A binder for this site on RecX, a regulatory protein from Cytophagales, faced a mixed chemical problem. The surface was largely helical, with lysines and arginines lying among acidic, amide and nonpolar side chains, so covering its greasy patches also meant accommodating the charges beside them.

The target sequence was: MNKEALKKAANFCAYQERTHHEVKEKLMEVGVYGDDSEEIVVWLIENNYLNEERFAKVFAGSKFRQKHWGRLKIRQELKLRKLSEYCIKAGMAEINDEDYMDTLLKIIDKKAHSLKGENPMMLKQKLVRYALSKGFENDLVWQTVNEILKS

The starting design, a 92-residue minibinder, was: GKKKKKPTKKELEEREFELNEYKNKVDRKMERIKSKISKKKYDEVYSKVQAILKKMMKEALYDDEFELVVAGARKEVNIVWNSYGIDANDDD

The two are predicted to dock like this:
């Protein structure tokens, strides 16, 4: 096992959560690939440096809190990062339903304030489009927009 | 008895500097989050993080695999932060 590459990969994982793919790319940058790369990845997993279920949980929680991404957007991004359905489900479970609905309400309400003066039809359309682009589910978005515009 | 490579005095000074720099980074982040979470959550996170740092300071200085011991401590601190919903990444 290449000990210099192992130390570099361990530090790479220690800085933040990584996927298996990211670690393999890092190892290729330092000339390690194939079975030698897989051996290092296994070691990192066994020593808790690397865990894709933990990656998915941290990613989903972080993107929800920091970027206000809805579940559809988060799921799409986790799929692009080659995570298994098992890991994706574990990640999505980090987002509690009450926080989810509170965040959706908050971002739509804030957006509505920034669009004051808009034609009522255009306001509704823009709020729905905005929340859908953040990755929130269609039925929840329409329900929340309609509730906000009632008052 | 047994011969293991012992760090030189200069190496120990460099290791102590690195450990203290990391500890200072962690302490600064803990101070930033203090007003952003409840006192109860803060006290729990602080206790866990300080235990990890104390173990690192005790074990890393003379260890043959100094770099891995420090990397392990960083990983453990980040896991604690993430478990309390504190984003461990550079964004805060």
């Amino acid at each position: 096992m290449n000990k210099e590459a192992l130390k570099k990969a361990a530090n790479f994982c220690a800085y933040q959560e990584r996927t298996h793919h990211e670690v393999k790319e890092k190892l290729m940058e330092v000339g390690v690939y194939g079975d030698d790369s897989e051996e290092i990845v296994v070691w990192l997993i066994e020593n808790n440096y690397l865990n894709e279920e933990r990656f998915a949980k941290v990613f989903a929680g972080s993107k929800f809190r920091q970027k206000h991404w809805g579940r559809l957007k988060i799921r799409q991004e986790l799929k692009l990062r080659k995570l298994s359905e098992y890991c994706i489900k574990a990640g999505m479970a980090e987002i509690n339903d009450e926080d989810y609905m509170d965040t959706l309400l908050k971002i739509i309400d804030k957006k509505a304030h920034s669009l004051k003066g808009e034609n009522p039809m255009m306001l509704k359309q823009k709020l729905v489009r905005y929340a859908l682009s953040k990755g929130f589910e269609n039925d929840l978005v329409w329900q929340t927009v309609n509730e906000i515009l009632k008052s | 008895g047994k011969k293991k490579k012992k760090p030189t005095k200069k190496e120990l000074e460099e290791r102590e500097f690195e450990l203290n720099e990391y500890k200072n980074k962690v302490d600064r982040k803990m101070e930033r989050i203090k007003s952003k979470i409840s006192k109860k959550k803060y006290d729990e996170v602080y206790s866990k993080v300080q235990a990890i740092l104390k173990k690192m300071m005790k074990e890393a200085l003379y260890d043959d695999e100094f770099e891995l011991v420090v990397a392990g401590a960083r990983k453990e601190v980040n896991i604690v932060w993430n478990s309390y919903g504190i984003d461990a990444n550079d964004d805060d």

All structures and binding effects described here were computed, and none was tested by experiment.

The binder's third helix and its flanking loops formed the interface. Each mutant carried replacements in the binder and was compared with the running best, initially the starting design.

The mutant E67→F/K75→F was predicted to be severely damaging. Binder E67 had rested against target K7, while binder K75 had formed a salt bridge with target E17 and hydrogen bonds to the backbone of target C13 and Y49. The mutant could not be placed reliably. Phenylalanine can supply neither polar interaction, although either replacement could have been responsible.

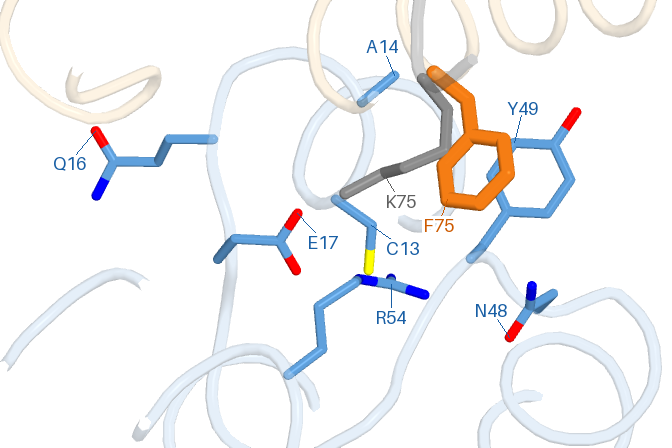
Binder K75→F is shown near target C13, E17 and Y49, with the old side chain gray, the new one orange and target residues blue. Here and below, any dashes link polar atoms that lie close in one sampled model; the text goes by what most predictions agree on, which may be fewer bonds.

N82→D was expected to hurt badly. Binder N82, on the third helix, had lain against target V58, and no dependable arrangement emerged for aspartate. Since the two are similar in size, the likely cost was putting a charge beside a nonpolar group.

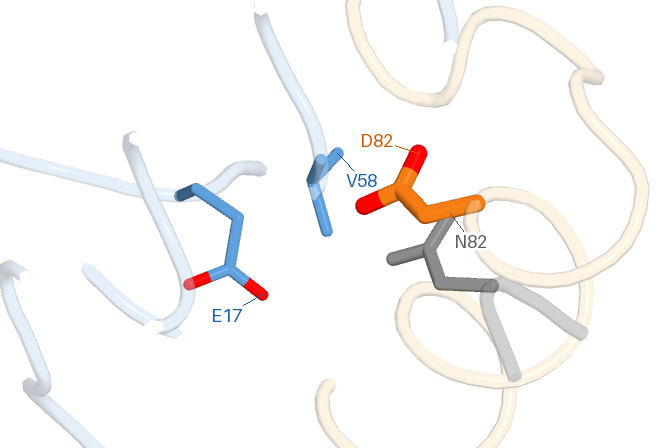
Binder N82→D is shown with target E17 and V58.

N89→Y was predicted to be tolerated, with no real gain. In the binder's terminal loop, asparagine had only grazed target Q16. Tyrosine leaned on target Q16 and V58, and binder D87 gained a hydrogen bond to target S62. These added contacts did not explain the flat result, and the replacement was not kept.

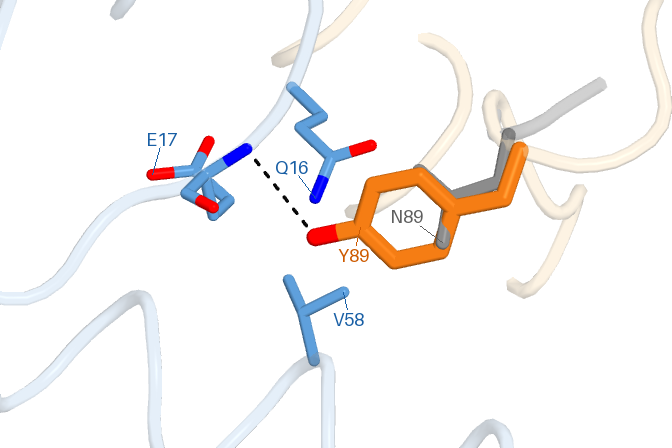
Binder N89→Y appears beside target Q16, E17 and V58.

For E65→D/W81→Y, predicted binding was essentially unchanged. The shorter acid, in the loop before the third helix, moved its salt bridge from target K7 to K3, apparently an even trade. Neither aromatic residue at binder position 81 touched the target consistently. The starting design remained the running best.

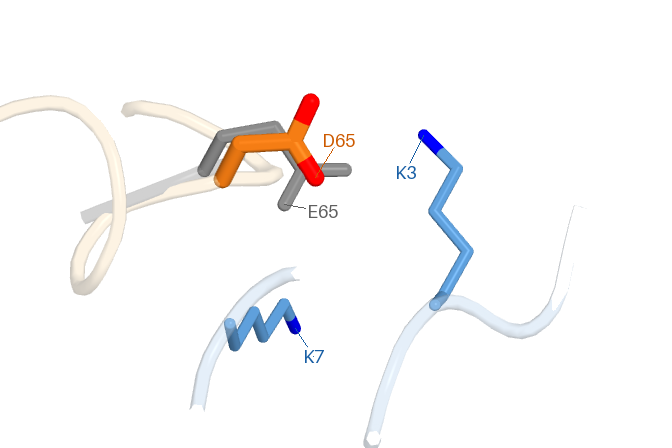
Binder E65→D is shown with target K3 and K7.

G72→M/K75→F was expected to be a far weaker binder. The backbone of binder G72 had hydrogen-bonded to target Y49, which binder K75 also contacted. No trustworthy complex resulted. Methionine may have crowded this close approach, but the loss of lysine's polar contacts could have sufficed.

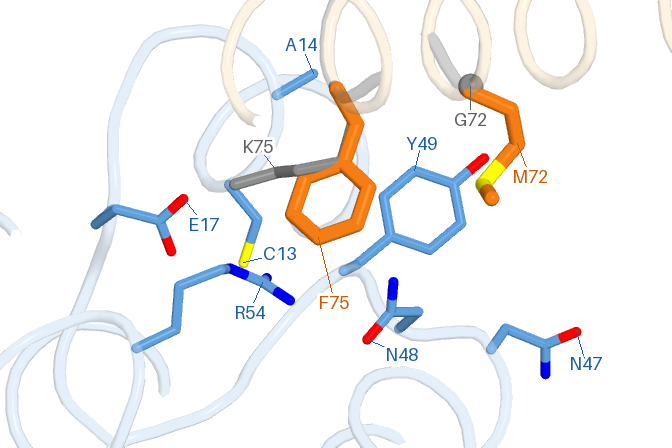
Binder G72→M/K75→F is overlaid on the earlier design's pose, near target C13, E17 and Y49.

A71→M was predicted to be damaging. Binder A71 had sat against target N11, and the mutant's placement was uncertain. A long, flexible side chain perhaps fitted poorly at this point on the helix.

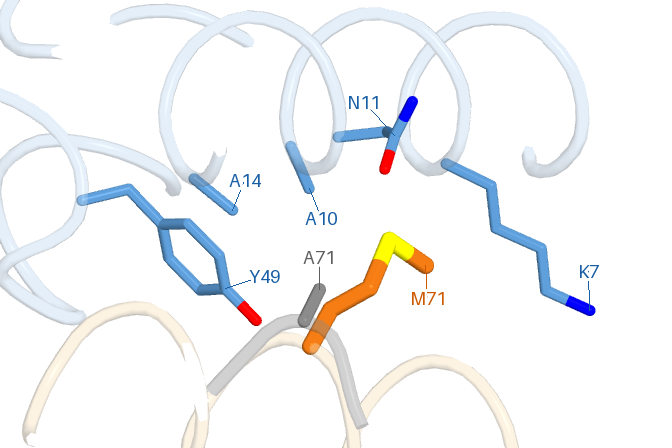
Binder A71→M appears among target A10, N11 and A14.

L68→W/R74→Y was expected to hurt greatly. Binder L68 had contacted target K7, whereas binder R74 had merely brushed target A14. Two aromatic rings may have been too bulky for the helix face, but without a credible bound structure neither could be singled out.

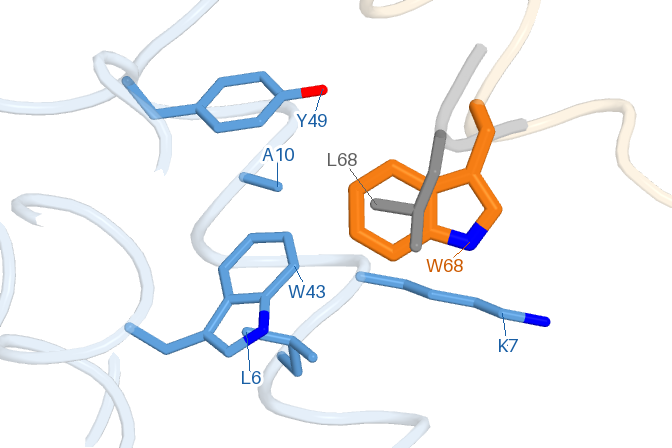
Binder L68→W is shown near target K7, W43 and Y49.

With E67→H/D90→L, the design was expected to be a weaker binder. Binder E67 had lain against target K7, binder D90 had no lasting partner, and the new contacts were unresolved. Removing two acids plausibly reduced attraction to the site's basic residues.

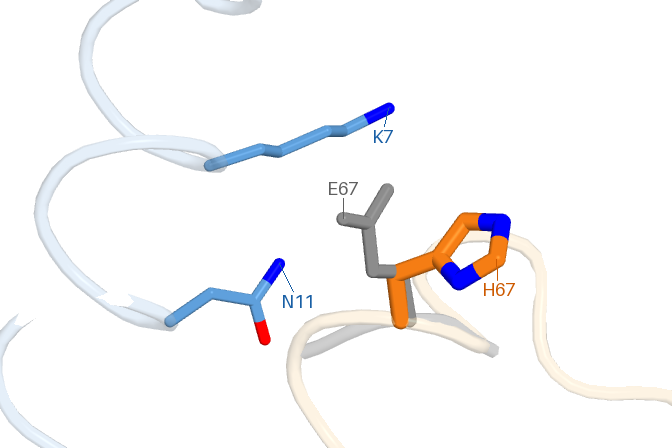
Binder E67→H appears with target K7 and N11.

K75→W was predicted to be highly damaging. Besides its salt bridge and hydrogen bonds, the binder's lysine had nestled against target A14 and Y49. Tryptophan yielded no convincing pose. This single replacement suggested that the spot suited a slender chain with a positive tip, consistent with both phenylalanine mutants.

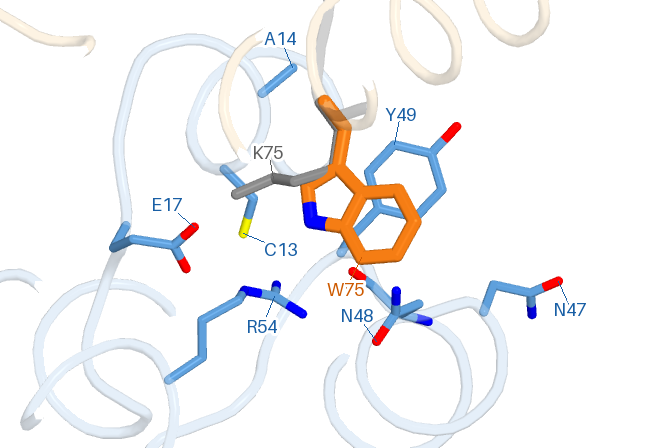
Binder K75→W is overlaid on the earlier design's pose, near target A14, E17 and Y49.

I79→M/N89→D was expected to hurt. Binder I79 had pressed against target R54, and binder N89 had lightly touched target Q16. The mutant's binding geometry was unclear, so the cause could have been the loss of branched packing, the new charge, or both.

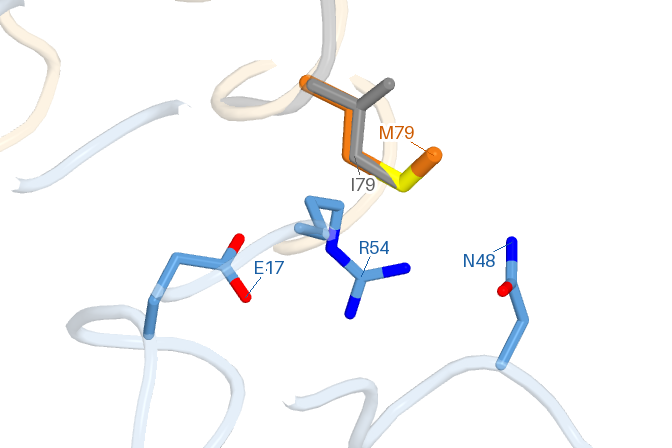
Binder I79→M is shown with target E17, N48 and R54.

I79→R was expected to give a much weaker binder. The isoleucine's contact with target R54 had no reliably modeled successor. Repulsion was a reasonable inference, since a hydrocarbon can lie along an arginine without the penalty that a second positive charge brings.

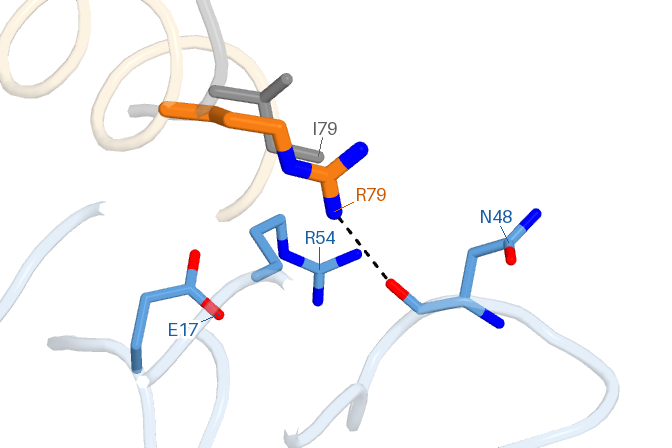
Binder I79→R appears beside target E17, N48 and R54.

W81→F/N82→E was predicted to be damaging. Of the two original binder residues, only N82 had a steady partner, target V58, and the mutant found no well-defined position. The result echoed that of aspartate at 82, though an effect of the smaller ring at 81 could not be excluded.

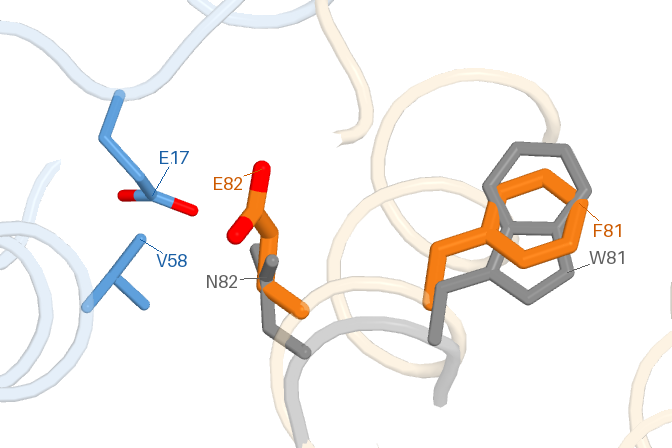
Binder W81→F/N82→E is shown with target E17 and V58.

A71→I/G85→Y was predicted to be advantageous and became the running best. Isoleucine reached target A10 as well as N11, perhaps because its compact, branched shape fitted where methionine had not. In the loop after the helix, glycine had offered a backbone hydrogen bond to target R65, whereas tyrosine lay against target G61 and R65 and hydrogen-bonded to target E94.

Elsewhere, binder E67 gained a salt bridge to target K7 as binder E65 lost its own. Binder R74 and N89 gained hydrogen bonds to target N11 and the target Y15 backbone, respectively, while binder K75 and N78 lost theirs to the backbone of target Y49 and Y15. This mutant alone could not divide the credit between its replacements.

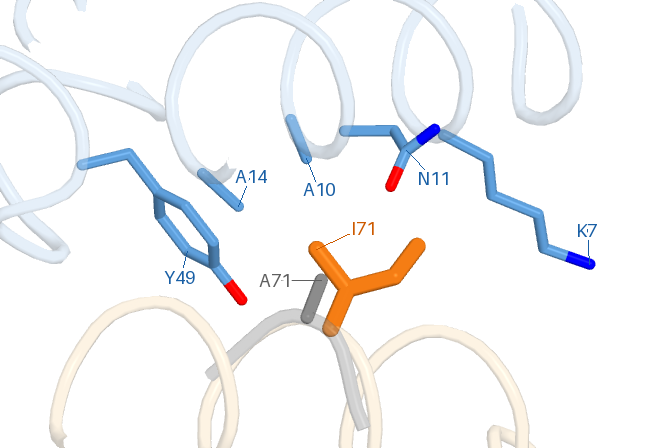
Binder A71→I appears among target A10, N11 and A14.

On this background, E65→D was expected to help, and it was carried forward. The glutamate had been pairing with target K3, and aspartate paired with target K7, reversing the earlier switch. Binder L68 lost its packing against target K7 and its backbone hydrogen bond to target Y49. The shorter acid's value seemed to depend on its surroundings, since it had brought no gain alongside W81→Y in the starting design.

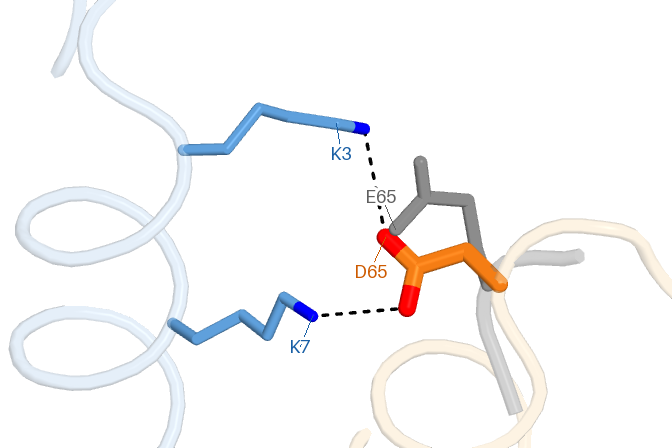
Binder E65→D appears beside target K3 and K7.

The reversion Y85→G was predicted to be very damaging. The binder's tyrosine had covered target G61 and R65 and hydrogen-bonded to target R65 and E94. Glycine scarcely reached that arginine, and binder E67 lost its salt bridge to target K7. This isolated a large contribution from tyrosine, probably through both its flat ring and its hydroxyl.

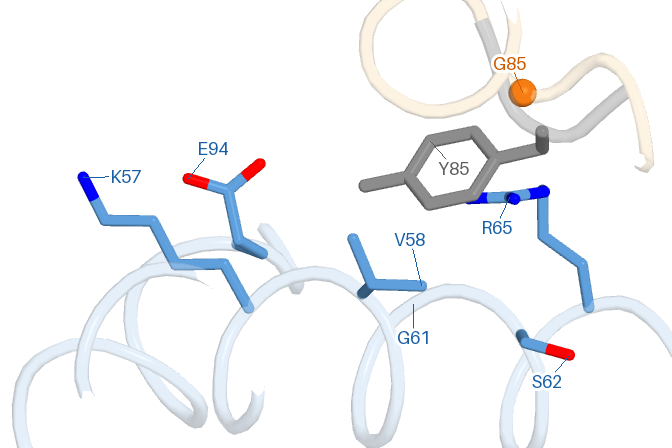
Binder Y85→G is shown near target G61, R65 and E94.

I71→A/N89→H was expected to be a far weaker binder. Alanine kept contact with target N11 but lost A10, while histidine preserved asparagine's contacts with target Y15. Binder D65 and E67 lost their salt bridges to target K7, and binder R74 lost its hydrogen bond to target N11, although binder L68 regained its former contacts. The pattern pointed tentatively to the smaller side chain at 71.

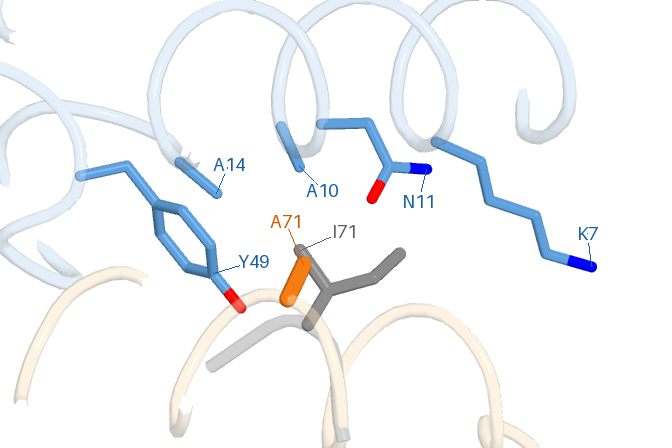
Binder I71→A is shown with target K7, A10 and N11.

N89→H alone was predicted to be advantageous and was kept. Like asparagine, histidine rested on target Y15 and hydrogen-bonded to its backbone, so the contacts did not explain the gain. The result did assign the preceding loss to I71→A.

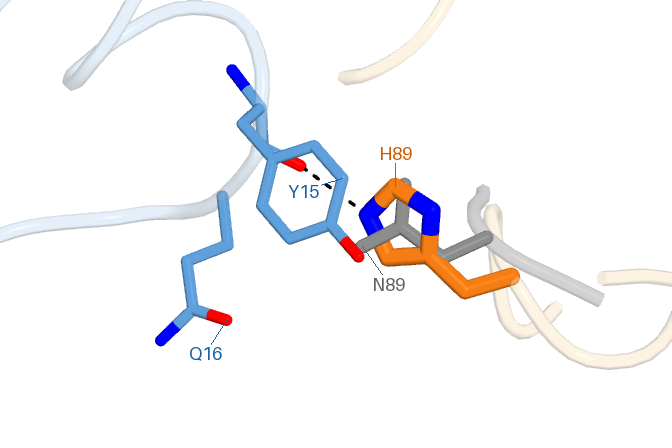
Binder N89→H appears beside target Y15 and Q16.

The overall best design carried E65→D/A71→I/G85→Y/N89→H and was expected to be a far stronger binder than the start, with a confidently modeled interface.

Its sequence was: GKKKKKPTKKELEEREFELNEYKNKVDRKMERIKSKISKKKYDEVYSKVQAILKKMMKEALYDDDFELVVIGARKEVNIVWNSYYIDAHDDD

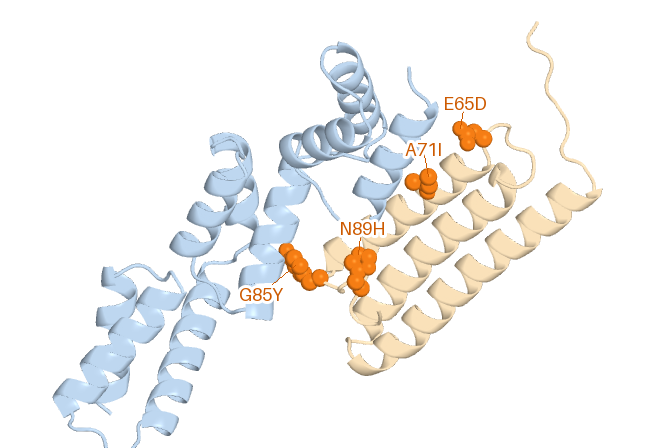
The whole final complex is shown with the target pale blue, the binder pale orange and side chains that differ from the start as orange spheres.

The predictions favored a binder helix with lysine at 75, meeting target E17 and nearby backbone, and isoleucine at 71, covering target A10 and N11. Beyond the helix, they favored tyrosine at binder position 85, spanning target G61, R65 and E94, and histidine at 89 against target Y15. Acids at binder positions 65 and 67 suited target K7, while binder I79 and N82 were best left against target R54 and V58. On the binder, the predictions argued against aromatic rings at 75, alanine or methionine at 71, arginine at 79, an acid at 82 and glycine at 85. Added bulk at 68, 72 or 74 was also suspect, though it was tried only in paired replacements.